# Shaping a minibinder for a ClbS/DfsB family protein

A loop tryptophan stands out at this site on a ClbS/DfsB family four-helix bundle protein from Bacillaceae. What should a 76-residue minibinder place around it? Every structure here is a model, and every verdict on binding is computed rather than measured.

Target: MARPQNKEDLIQASNDHFAELFQRIQSIPEPLRTNEFEFPGLNRSIRDLICHLHEWHLFLENWYTTGMNGEKPAMPAEGYTWRTTPDLNRSIQEKYSRTELSVGIDLVKESHERMMELIESHTNEELFTKKYYKWPGTSSLGAYFVSNTSSHYVWANKIIKKYENHLKRNKVSHKN

Starting binder: MDDFDEEQELYDRVYLKMSERIREYYEAQQGGPIDDEELEEILQEMFLYFEMEYDEDLDEDDLDEMFDYYIPEIFN

Folding the sequences together gives this model.
Amino acid sequence: MARPQNKEDLIQASNDHFAELFQRIQSIPEPLRTNEFEFPGLNRSIRDLICHLHEWHLFLENWYTTGMNGEKPAMPAEGYTWRTTPDLNRSIQEKYSRTELSVGIDLVKESHERMMELIESHTNEELFTKKYYKWPGTSSLGAYFVSNTSSHYVWANKIIKKYENHLKRNKVSHKN
Amino acid sequence: MDDFDEEQELYDRVYLKMSERIREYYEAQQGGPIDDEELEEILQEMFLYFEMEYDEDLDEDDLDEMFDYYIPEIFN
Repeated sequence: MARPQNKEDLIQASNDHFAELFQRIQSIPEPLRTNEFEFPGLNRSIRDLICHLHEWHLFLENWYTTGMNGEKPAMPAEGYTWRTTPDLNRSIQEKYSRTELSVGIDLVKESHERMMELIESHTNEELFTKKYYKWPGTSSLGAYFVSNTSSHYVWANKIIKKYENHLKRNKVSHKN
Repeated sequence: MDDFDEEQELYDRVYLKMSERIREYYEAQQGGPIDDEELEEILQEMFLYFEMEYDEDLDEDDLDEMFDYYIPEIFN
């Protein structure tokens, strides 16, 4: 599916992919929603995935707030470079490692709504004209939102679908 | 499961490959080497796309497709 390139398509794709994410989670029997995945990856469970999405929403809001106030945000986060993002992502996983799935769901729904509010508050030109604002660099503000909402939800959906497929292969209960 | 070393190796490889591809593109378009600070700024933007849009099953062809798409977009 094509990457959104205007305000209307961004809003539609982000809400559609977010809704798909939760429809997929709800299609999994409730006792299986908290299991660890059997395949490799830093994010070991549905809770890890949705808390990861939530924390990256918070990072984007921080970049946005800092940048719109005329300062250069520390991206991806204070003390990290993009090259060291695996360390940052590990710290995110650890931060939420004891968060209940239901709490994580509430968190990411709230931060998704915040992302949509920010997108709605801008015109199409403000969002999709490259270099309209200084802090995103050579990209558009909208590209940052596309990456952090629509595209990021597609990524999460793929991983949960992979989990669904593992469940269908003659389920193996996690034993411990 | 701890996949940290493999993940960091991927990011290191992506960083180096992006750097080389951006330098090559810039030199072909501008006739001279890119400034290190400008290169780093572009790398940060490309890593945003990489982090958010590509999954752990990427192969070298997927990375090349990403670079072929995003590098010209940055300069056009």

That tryptophan is the target's W82, met by Q44, F47 and L48 of binder helix 2. Binder helix 1 lies along the target's R83 to R90, while helix 3 reaches its K130 and T138.

## Y49->A/M52->Y

Is the Y49->A/M52->Y mutant a stronger binder? No, it is predicted to be weaker than the start. In helix 2, Y49 touches target R3 and A143 and hydrogen-bonds to S139, while M52 nestles among target W56, S147, N148 and H152. The mutant cannot be placed reliably; lost packing, crowding or both may be responsible.

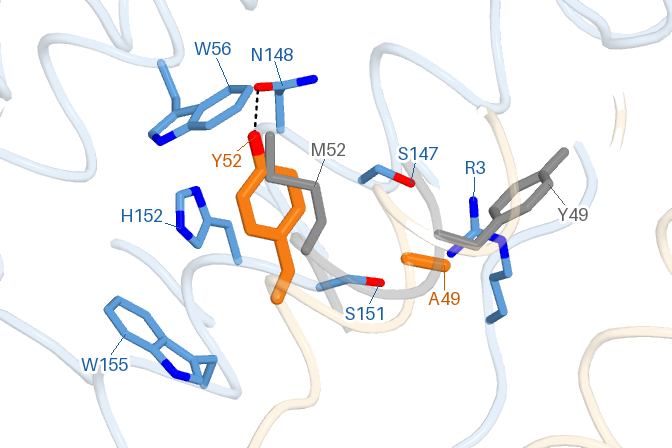
Y49->A/M52->Y near target R3, W56 and H152, with old side chains gray, new ones orange and target residues blue. Each close-up shows one of several predicted models, with close polar atoms joined by dashes; only those that persist from model to model count as bonds in the text.

## E7->M/Q8->E

Does E7->M/Q8->E give better affinity than the start has? No, poorer predicted affinity. In helix 1, E7 rests on target P86, and Q8 hydrogen-bonds to the target's R83 backbone. Glutamate lacks glutamine's hydrogen-bond donor, which may matter, but the mutant's position is too uncertain to tell.

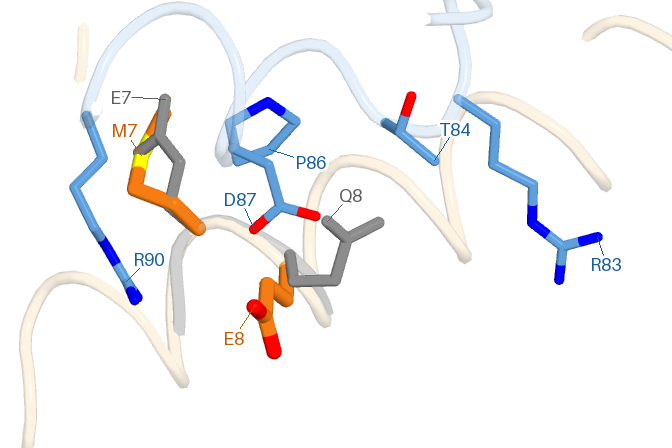
E7->M/Q8->E beside target R83, T84 and P86.

## L48->M

True or false: L48->M costs some binding? False; the mutant is predicted to gain it. This helix 2 leucine touches target W63, W82, Y144 and S147. Methionine keeps W82 and Y144 as the binder shifts, bringing its Y11 and F47 against target R83 but breaking E51's hydrogen bond to target N89. A flexible, unbranched chain perhaps lets the helix settle better. M48 is carried forward.

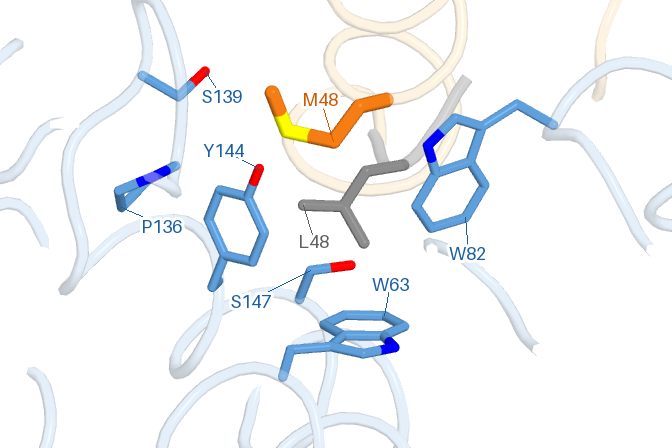
L48->M among target W63, W82, Y144 and S147.

## E45->L/E51->Q

Is E45->L/E51->Q a stronger binder than the best design so far? Yes, stronger in the model. In helix 2, L45 trades glutamate's hydrogen bond with target T138 for contact with S139. E51 touches target W82 and bonds through its backbone to S147; Q51 lies against target W56, W82 and T85 and hydrogen-bonds to N89.

The binder shifts again, returning M52 to target W56 and H152. Shedding charge beside aromatic rings plausibly helps, though neither mutation is tested alone. Both are kept.

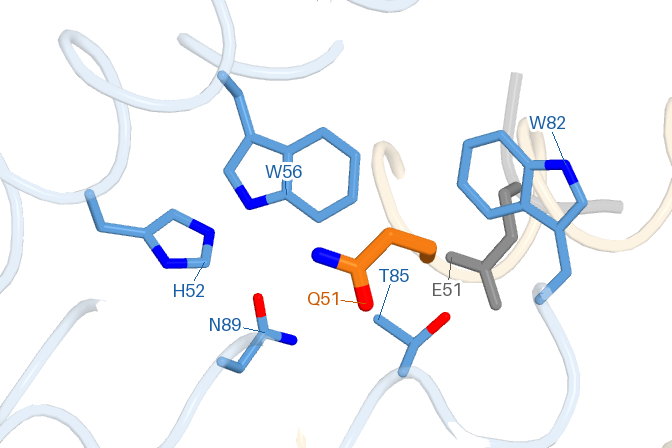
E51->Q with target W56, W82, T85 and N89.

## E7->W/Y70->D

Does E7->W/Y70->D improve affinity? No, computed affinity is far poorer. Beforehand, E7 touches target P86, and Y70 in helix 3 leans on and hydrogen-bonds to target R3. No dependable arrangement emerges for the mutant, so tryptophan's bulk and the missing tyrosine are both only suspects.

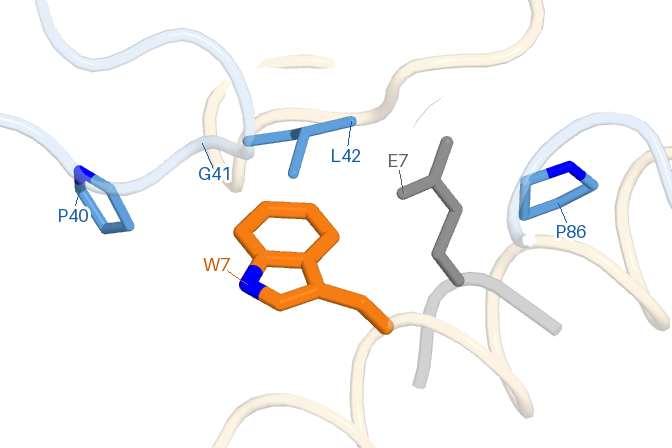
E7->W with target P40, L42 and P86.

## M48->F

True or false: M48->F sacrifices binding? True, a loss is predicted. Methionine by now touches target W63, W82, Y144 and S147, and so does phenylalanine; binder E53 even gains a hydrogen bond to target S147. The contacts leave the loss unexplained, though a rigid ring may fit less comfortably.

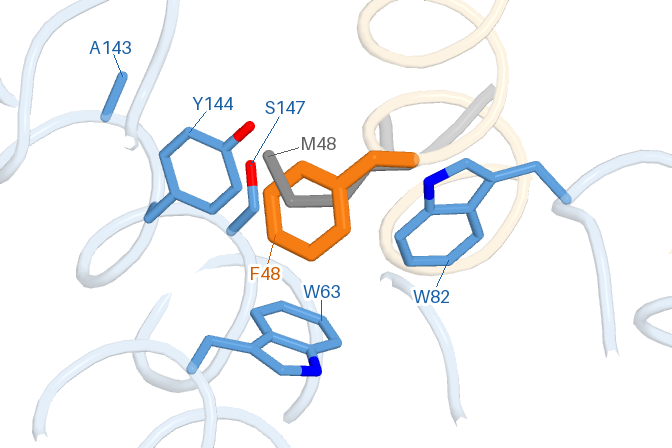
M48->F among target W63, W82 and Y144.

## Y49->Q

Is the Y49->Q mutant a stronger binder? No, it is modelled as weaker. Glutamine stays against target R3 but drops tyrosine's hydrogen bond to S139, suggesting that polarity cannot replace the reach and shape of the ring.

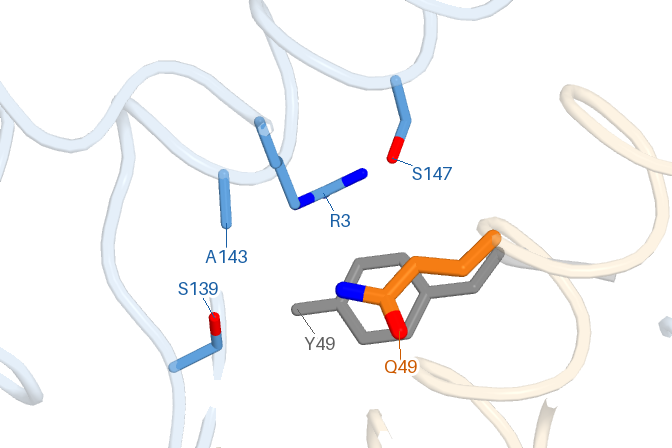
Y49->Q near target R3 and S139.

## Y49->F/E56->P

Does Y49->F/E56->P bring better affinity? No, predicted affinity falls. F49 touches target R3 and A143 but has no hydroxyl for S139. In a binder loop, E56 grazes target P40, G41 and L42, whereas proline makes no lasting contact. Either the missing hydroxyl or a stiffer loop could be the cause.

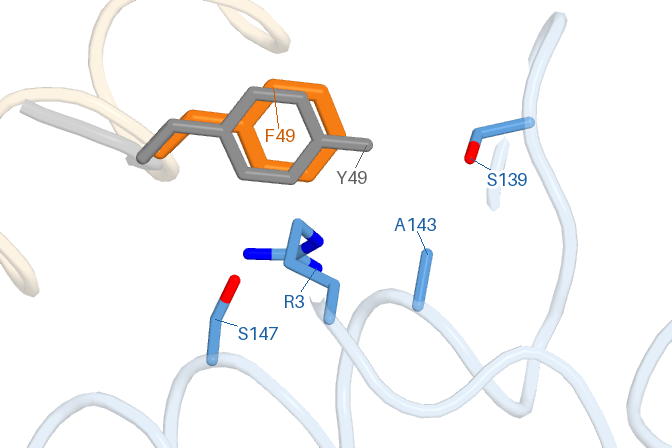
Y49->F near target R3, S139 and A143.

## I74->V

True or false: I74->V gives up some binding? True, according to the prediction. In helix 3, isoleucine only brushes target K130 and T138, while the smaller valine hydrogen-bonds to K130 through its backbone. These contacts do not account for the decline.

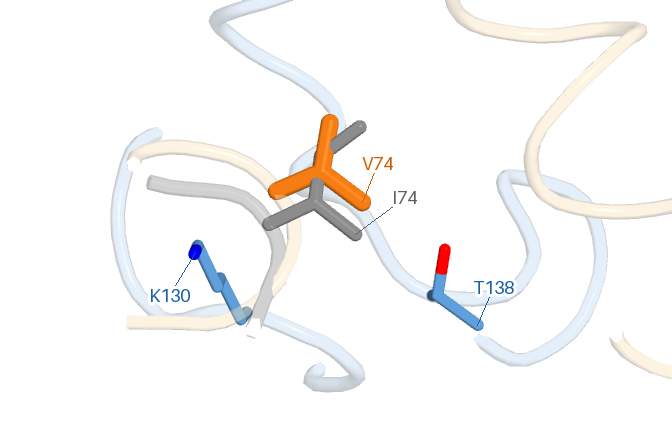
I74->V beside target K130 and T138.

## D2->A

Is the D2->A mutant a stronger binder? No, it is expected to bind about as well. This loop aspartate skims target R90, and alanine finds no regular partner, so the charge seems to matter little. The best design so far retains D2.

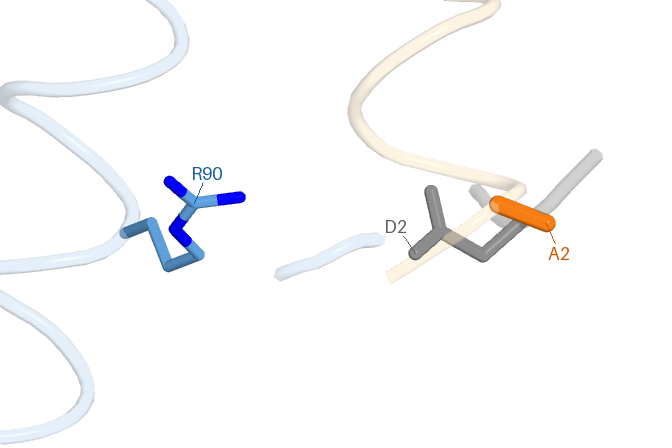
D2->A with target R90.

## Y49->W/E56->D

Does Y49->W/E56->D raise affinity? No, modelled affinity is poorer. W49 remains against target R3 but hydrogen-bonds to S147 instead of S139. The shorter D56 still grazes target P40 and G41, but no longer L42. The larger ring may fit poorly, although the two mutations cannot be separated.

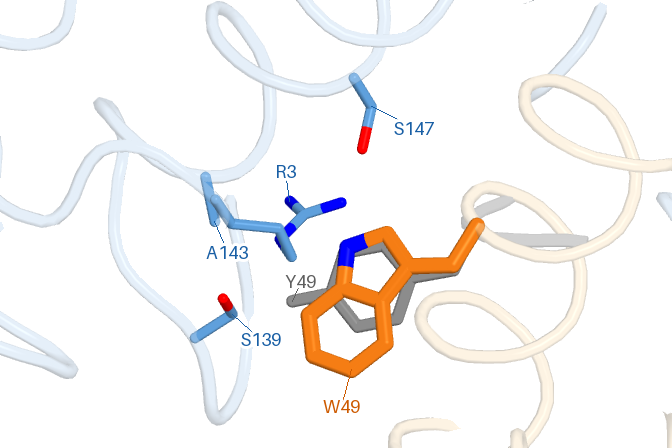
Y49->W near target R3, S139 and S147.

## Q51->D

True or false: Q51->D costs binding? True, and the predicted loss is large. Aspartate keeps target T85 and the hydrogen bond to N89, yet loses W56 and W82. Together with the earlier glutamate, this suggests that position 51 needs length and probably prefers to be neutral.

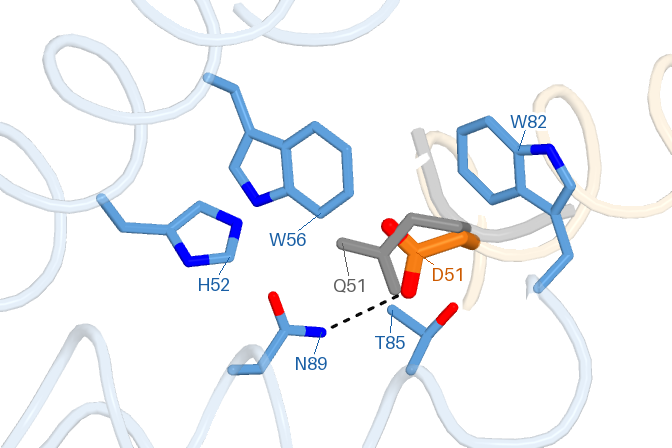
Q51->D with target W56, W82, T85 and N89.

## D12->Q/Y70->I

Is D12->Q/Y70->I a stronger binder? No, it is predicted to be far weaker. Glutamine cannot keep the salt bridge from helix 1 to target R83, and isoleucine lacks the ring and hydroxyl that Y70 offers target R3. Either could matter, but the mutant has no trustworthy placement to inspect.

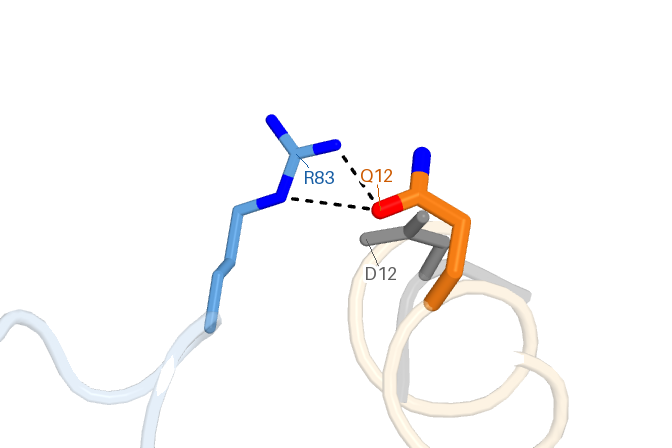
D12->Q beside target R83.

## Y11->F/Q44->N

Does Y11->F/Q44->N give better affinity than the best design so far? Yes, better predicted affinity. F11 in helix 1 still meets target T85 and P86, and N44 in helix 2 still meets target W82. The contacts change in helix 3: Y69 gains packing and a hydrogen bond with target R3, and E73 gains a salt bridge to it, while Y70 stops resting there. Trimming these side chains may therefore help indirectly. Both mutations are kept, with their separate effects unknown.

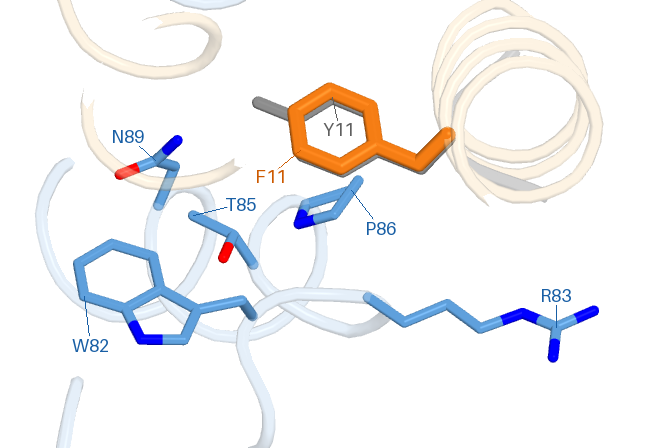
Y11->F near target R83, T85 and P86.

## Q8->R/Y49->F

True or false: Q8->R/Y49->F weakens binding? True, and greatly so in the model. R8 exchanges the hydrogen bond to the target's R83 backbone for a salt bridge with D87. F49 touches target R3 and A143 just as tyrosine now does, but binder E73 loses its links to target R3 and Q5. The new salt bridge apparently cannot compensate, though neither mutation can be blamed alone.

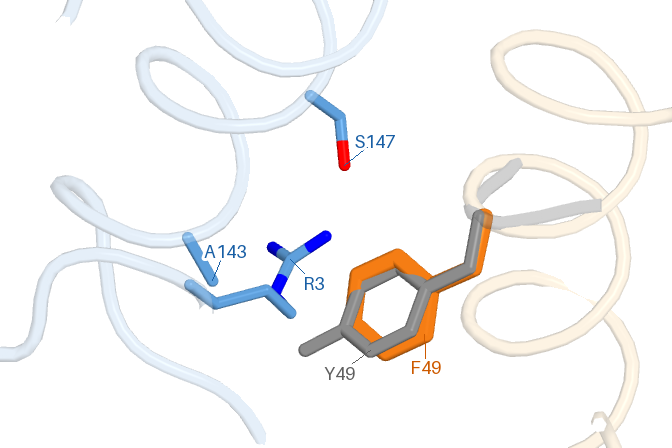
Y49->F with target R3, A143 and S147.

## What does this target want?

The best design overall carries Y11->F/Q44->N/E45->L/L48->M/E51->Q. It is predicted to bind far better than the start, with a confidently modelled interface.

Final binder: MDDFDEEQELFDRVYLKMSERIREYYEAQQGGPIDDEELEEILNLMFMYFQMEYDEDLDEDDLDEMFDYYIPEIFN

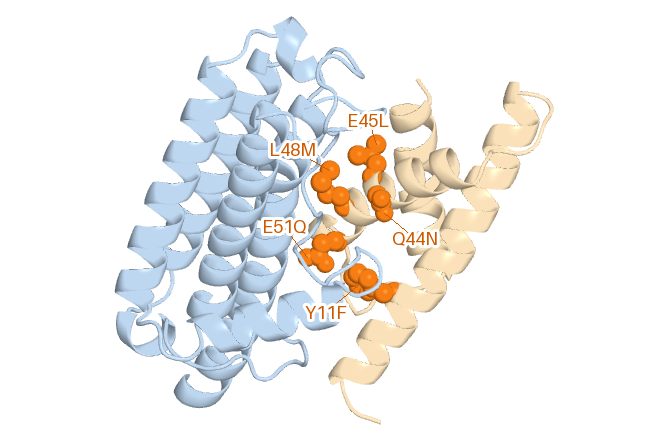
The final complex, with the target pale blue, the binder pale orange and side chains that differ from the start as orange spheres.

The predictions favor a helix 2 that fits flexible, uncharged side chains against the target's aromatic rings: methionine at 48 beside W63, W82 and Y144, and glutamine at 51 reaching W56, W82 and N89. They also favor keeping binder Y49 and, less certainly, M52. Binder F11, N44 and L45 have support only from paired mutations.

On the flanks, the favored design holds target R83 with Q8 and D12, and target R3 with E53, Y69 and E73. The predictions argue against phenylalanine at binder position 48, aspartate at 51 and valine at 74, and every mutant replacing Y49 or Y70 fares worse, though usually alongside a second mutation.